# Side-chain changes in a minibinder against a phage head-tail connector protein

A single tryptophan lies at one edge of a helical site on the phage gp6-like head-tail connector protein, among charged, polar and hydrophobic neighbours. A 79-residue minibinder was modelled against this site. All structures and binding effects described here were computed, and none was measured in a laboratory.

Target sequence: MIDRVKERIKKRLSDEEINDDVMDEINQIVTDRLCLRLGVSEDAFPTLFESIVVDACVKAWRKCYYEGVSSEGVGSLSNTFIDDVLAEYASEIDSWVNANESSKKRTVHFL

Starting binder sequence: SRNPLVIFLDIFEEKGEYPDDKIESFIEYVKENPNISKDDLEMAKSIVESIIKKVKSPEARSLLEELKEILEKRIKELN

Each mutant was compared with the baseline, the best design up to that point. Changed residues belong to the binder, and their contact partners to the target.

## Tyr29 to Phe

Tyr29, in the binder's second helix, rested against target Leu48. Taken alone, the Phe mutant was predicted to bind less tightly than the baseline. It could not be placed reliably, leaving any role of the lost hydroxyl unexplained.

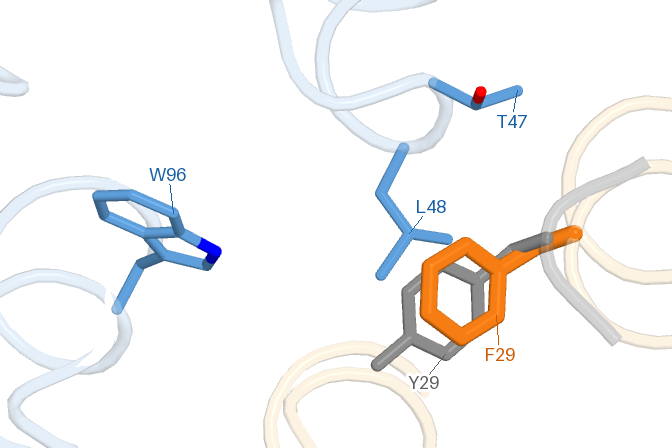
Tyr29 to Phe near target Thr47, Leu48 and Trp96, with the old side chain gray, the new one orange and target residues blue. Each close-up shows one of several predicted models, with close polar atoms joined by dashes; the text counts only contacts that most of the models share.

## Lys15 to Thr

Lys15, in the first helix, formed a salt bridge with target Glu92. The change to Thr impaired predicted binding. The mutant's position was uncertain, but a short, neutral threonine could not have kept that charge pair.

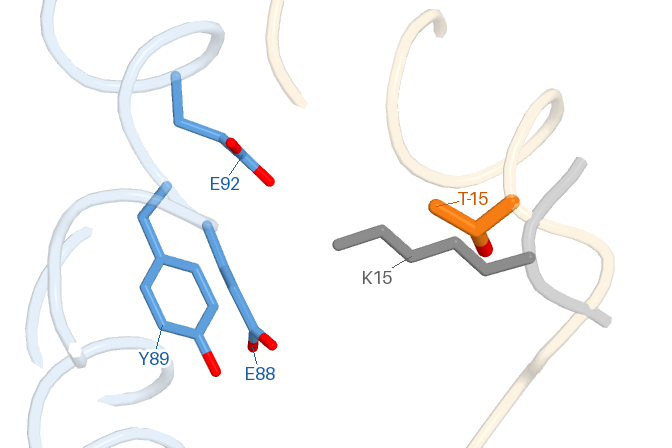
Lys15 to Thr beside target Glu88, Tyr89 and Glu92.

## Phe8 to Leu and Lys22 to Arg

Phe8, in the first helix, lay against target Leu48, Phe49 and Glu92. Lys22, in the second, touched Ser51 and paired with Asp55. With both changes, the binder likely ranked far below the baseline. No dependable complex emerged. Arginine preserved the charge, so the lost aromatic ring seemed the likelier cause.

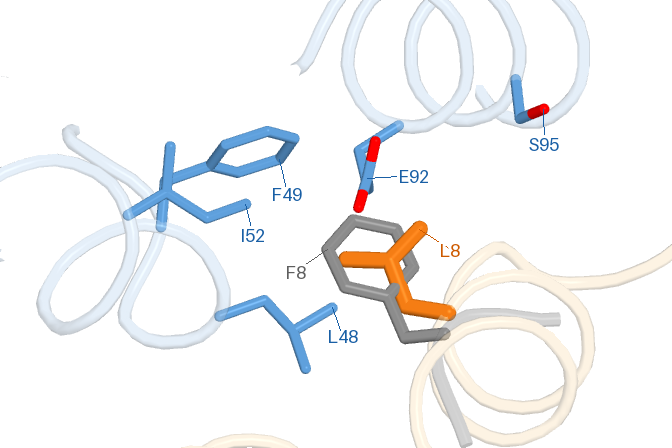
Phe8 to Leu among target Leu48, Phe49, Ile52 and Glu92.

## Phe8 to Leu and Lys22 to Leu

This mutant replaced the same ring beside target Leu48 and Phe49, along with the charge facing Asp55. Versus the baseline, it was predicted to be the weaker binder. Its placement was again unresolved. Leucine may underfill the space at position 8, although that change was never isolated.

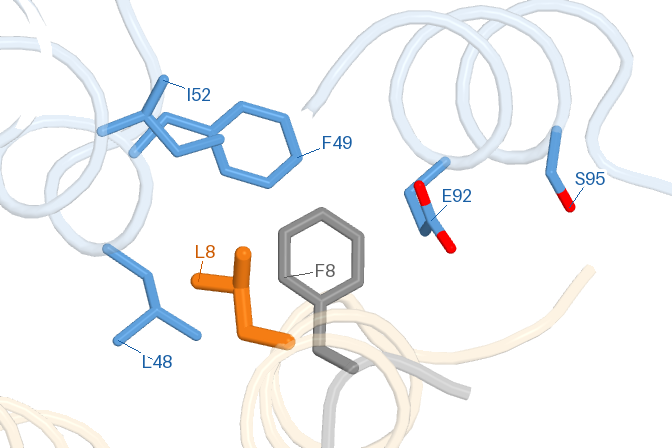
Phe8 to Leu with target Leu48, Phe49, Glu92 and Ser95.

## Lys15 to Asn and Glu28 to Ala

Lys15 paired with target Glu92, while second-helix Glu28 bridged to Arg4 and Arg8 but lay near the like-charged Glu50. For this mutant, computed affinity declined sharply. The model gave no trustworthy arrangement, though removing salt bridges from both helices plausibly contributed.

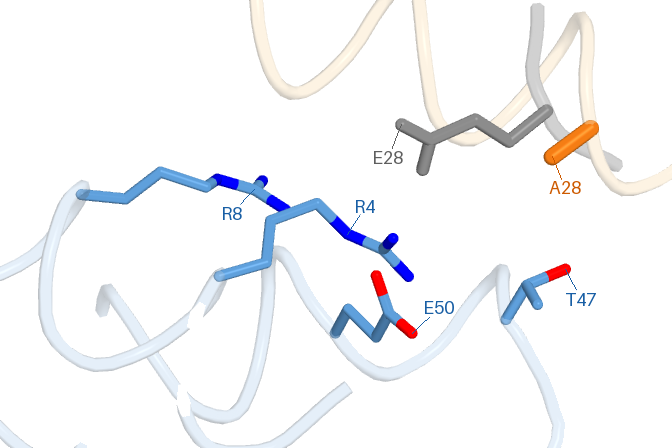
Glu28 to Ala near target Arg4, Arg8, Thr47 and Glu50.

## Pro4 to His and Ile7 to Val

In the first helix, Pro4 contacted target Trp96 and Ala99, and Ile7 contacted Ser95. Predicted binding improved after these changes, and both were carried forward. His4 touched only Trp96, Val7 just grazed Ser95, and Lys15 gained a hydrogen bond to the target's Glu88 backbone. The helix may have settled more favorably, but neither change could be credited alone.

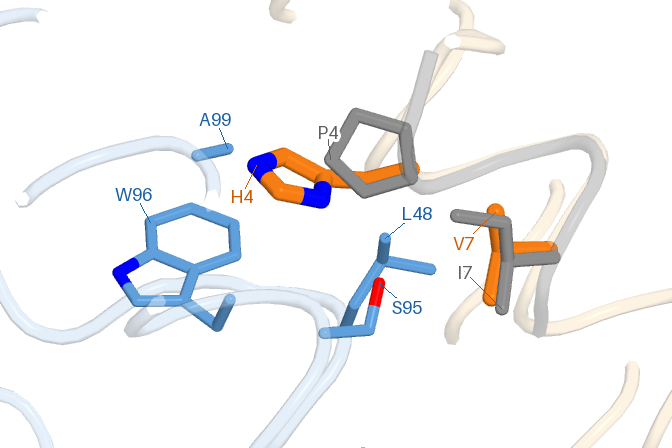
Pro4 to His and Ile7 to Val facing target Ser95, Trp96 and Ala99.

## Ser25 to Asp

Ser25, in the second helix, only brushed target Arg8, Thr47, Glu50 and Ser51. Taken alone, the Asp mutant was expected to bind much more tightly, and it became the baseline. Asp25 formed a salt bridge with Arg8, hydrogen-bonded to the side chain and backbone of Ser51, and contacted Leu48 and Glu50. Filling this underused polar site apparently outweighed repulsion from Glu50.

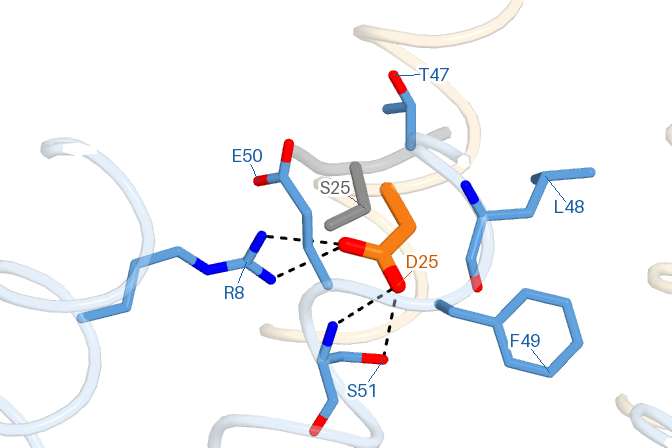
Ser25 to Asp among target Arg8, Leu48, Glu50 and Ser51.

## Asp21 to Ile

Asp21, in the second helix, paired with target Arg12, and its backbone hydrogen-bonded to Arg8. The change greatly impaired modelled binding. Ile21 kept the backbone bond and touched Arg12, Ser51 and Val54, but this packing seemingly could not replace the salt bridge.

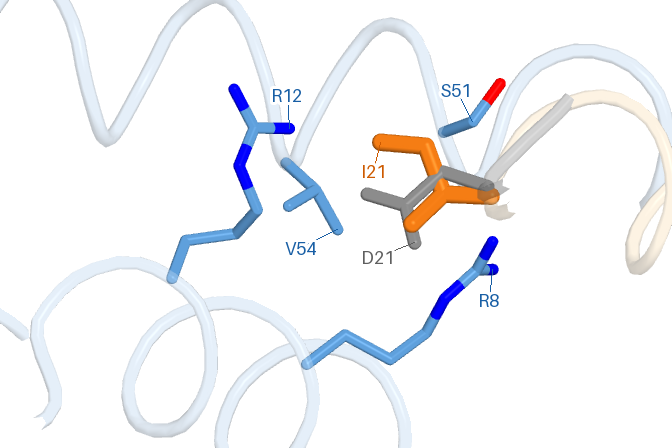
Asp21 to Ile near target Arg8, Arg12, Ser51 and Val54.

## Lys22 to Gln and Asp25 to His

In this baseline, Lys22 hydrogen-bonded to the target's Leu48 backbone, and Asp25 linked Arg8 and Ser51. With both replaced, the binder ranked far lower in the predictions. Gln22 merely touched Ser51. His25 hydrogen-bonded to Arg8, Ser51 and the Thr47 backbone but made no salt bridge. Binder residues 15, 21 and 32 also lost hydrogen bonds, suggesting a wider disturbance.

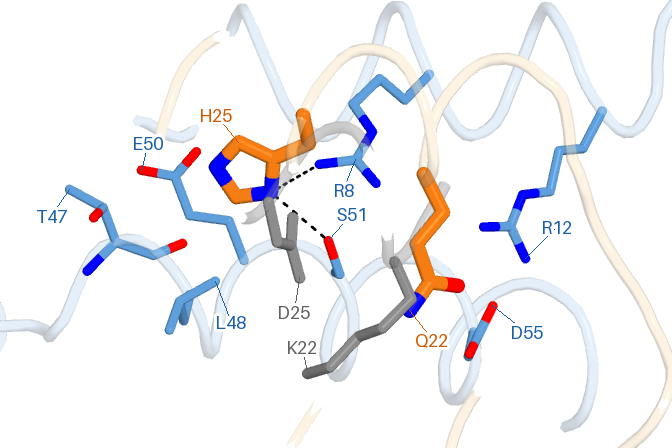
Lys22 to Gln and Asp25 to His near target Arg8, Thr47, Leu48 and Ser51.

## Lys22 to Leu and Tyr29 to Phe

Both original residues met target Leu48, Lys22 by a hydrogen bond and Tyr29 by packing. Versus the baseline, the mutant was predicted to be a much weaker binder. Phe29 still met Leu48, but Leu22 only contacted Ser51, and binder Glu32 lost a salt bridge to target Arg4. Removing two polar groups may have loosened the second helix.

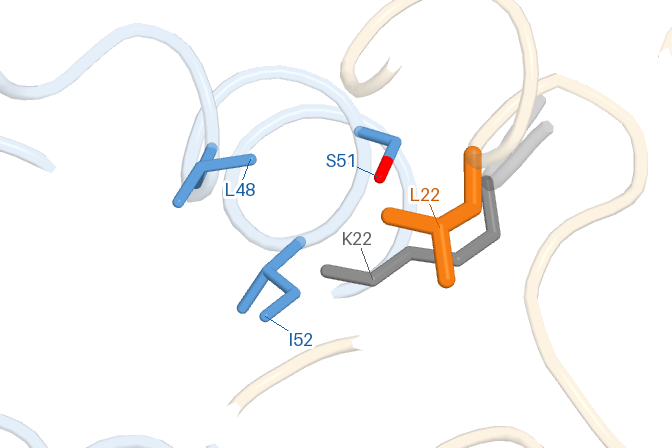
Lys22 to Leu beside target Leu48, Ser51 and Ile52.

## Tyr29 to Leu

The ring of Tyr29 lay against target Leu48. For the Leu mutant, predicted affinity fell steeply. Leu29 still touched Leu48, so the contacts did not explain the drop. Together with the Phe result, this suggested that hydrophobic contact alone was insufficient.

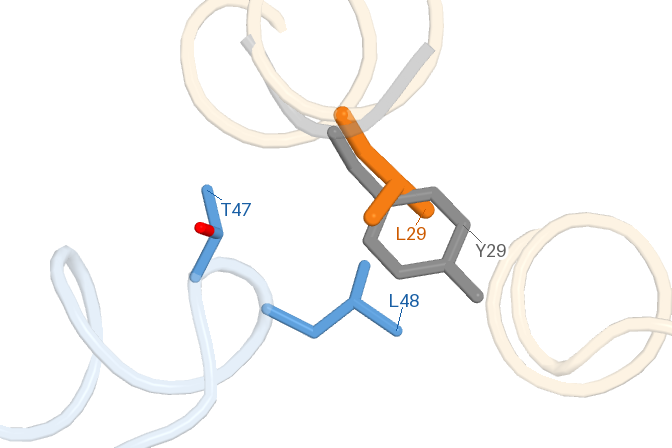
Tyr29 to Leu beside target Thr47 and Leu48.

## Lys22 to Ile and Glu32 to Leu

Lys22 bonded to the target's Leu48 backbone, while second-helix Glu32 paired with Arg4 and hydrogen-bonded to Thr47. Computed binding deteriorated markedly after these changes. The binder could not be positioned with certainty, and neither hydrocarbon side chain could have supplied those polar bonds.

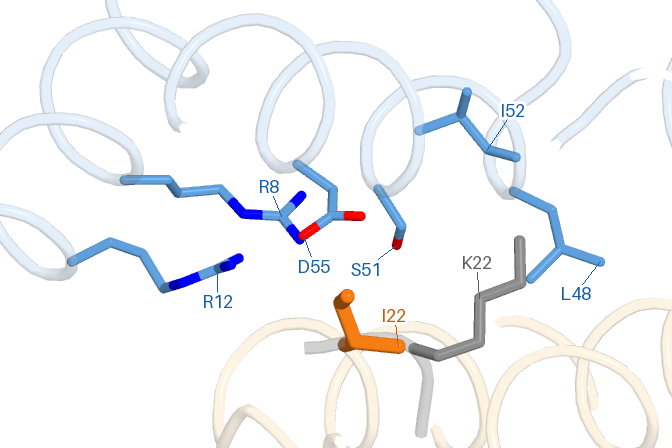
Lys22 to Ile near target Leu48, Ser51, Ile52 and Asp55.

## Asp25 to Glu

Asp25 joined target Arg8 to Ser51 through its carboxylate. Taken alone, the Glu mutant was expected to bind far less tightly. Glu25 retained both interactions, yet binder Lys15 lost its bond to Glu88 and binder Glu32 its bridge to Arg4. The extra methylene may have shifted the binder, implying that length mattered as well as charge.

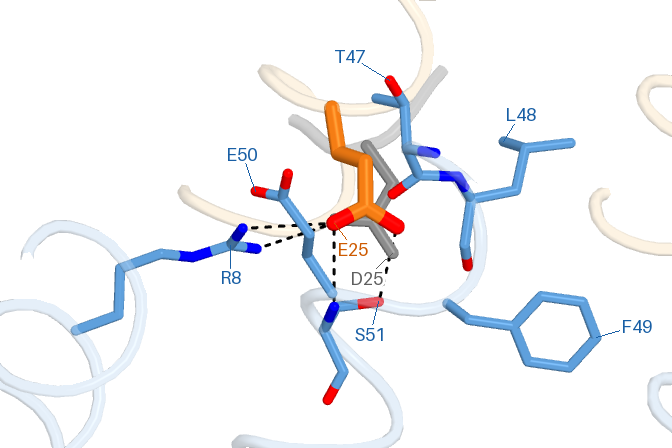
Asp25 to Glu among target Arg8, Thr47, Leu48, Glu50 and Ser51.

## Asp25 to Glu and Tyr29 to Pro

Asp25 engaged target Arg8 and Ser51, and Tyr29 adjoined Leu48. Changing both severely impaired predicted binding. No reliable complex was obtained. Glu25 had already been unfavorable alone, and proline, lacking a backbone amide hydrogen, may also have distorted the helix.

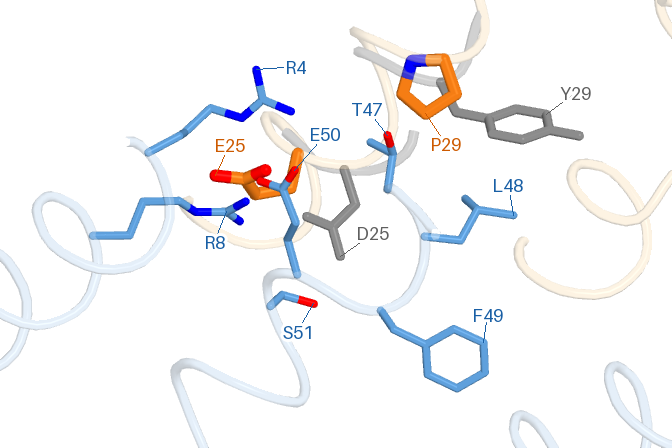
Asp25 to Glu and Tyr29 to Pro, laid onto the earlier design's pose, near target Arg8, Leu48 and Ser51.

## Lys22 to Arg and Glu28 to Asn

Lys22 bonded to the target's Leu48 backbone, and Glu28 by now only rested against Arg4. With these changes, the binder likely ranked above the baseline, and both were retained. Arg22 kept the backbone bond, added a hydrogen bond to Ser51 and contacted Ile52, while Asn28 still touched Arg4. Arginine's additional donors offered a plausible, though unisolated, explanation. Its earlier poor showing had come alongside Leu8, in a different baseline.

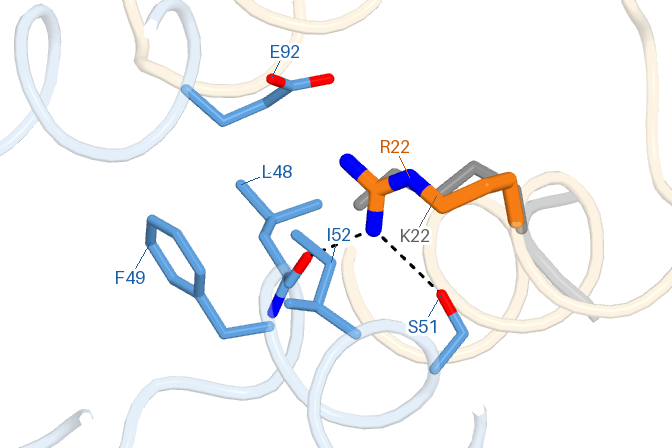
Lys22 to Arg among target Leu48, Phe49, Ser51 and Ile52.

## Glu24 to Asp

Glu24, in the second helix, formed salt bridges with target Arg8 and Lys11. The Asp mutant was probably an equally good binder in the model, and the baseline stood. The shorter side chain scarcely reached Arg8, suggesting that these bridges contributed little.

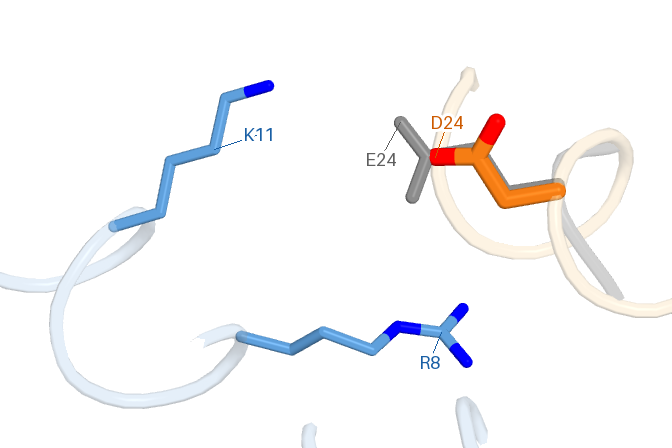
Glu24 to Asp near target Arg8 and Lys11.

## His4 to Pro and Asp25 to Ser

His4 touched target Trp96, and Asp25 bonded to Arg8 and Ser51. With both returned to their starting residues, computed affinity dropped greatly. The binding geometry was uncertain. Losing Asp25 was the likelier cause, given its earlier effect alone, though Pro4 may have contributed.

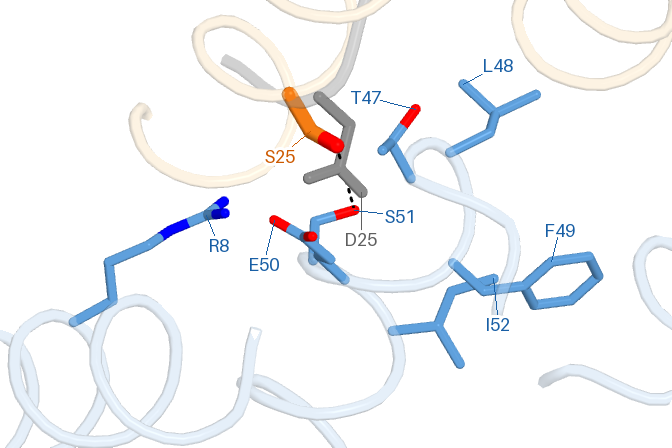
Asp25 to Ser among target Arg8, Leu48, Glu50 and Ser51.

## What the predictions favor

The best design carried Pro4 to His, Ile7 to Val, Lys22 to Arg, Ser25 to Asp and Glu28 to Asn. It was predicted to bind far better than the start, with a confidently modelled interface.

Final binder sequence: SRNHLVVFLDIFEEKGEYPDDRIEDFINYVKENPNISKDDLEMAKSIVESIIKKVKSPEARSLLEELKEILEKRIKELN

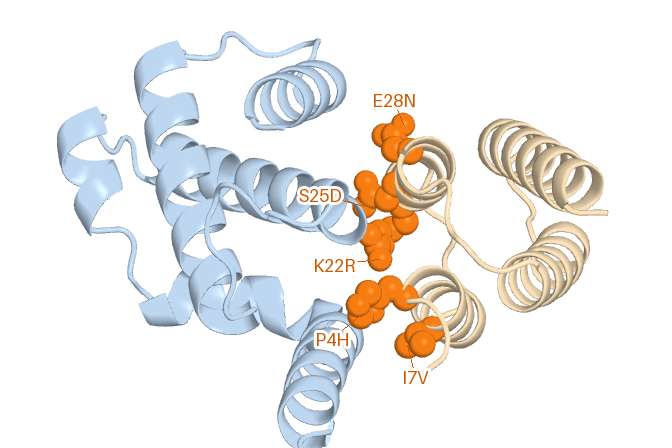
The final complex, with the target pale blue, the binder pale orange and side chains that differ from the start as orange spheres.

The predictions most clearly favored a short carboxylate at binder position 25, joining target Arg8 and Ser51. They also favored an acid at 21 for Arg12, lysine at 15 for Glu92, and tyrosine at 29 against Leu48. Combined changes gave less direct support to phenylalanine at 8 against Leu48 and Phe49, a long basic donor at 22, an acid at 32 for Arg4 and Thr47, and histidine at 4 beside Trp96. Binder Ile11 and Phe26 supplied packing but were never varied, while position 24 tolerated a shorter acid.

The models argued against replacing the charged residues at 15, 21, 22 or 32 with neutral ones, lengthening Asp25, or exchanging the aromatic rings at 8 and 29 for leucine.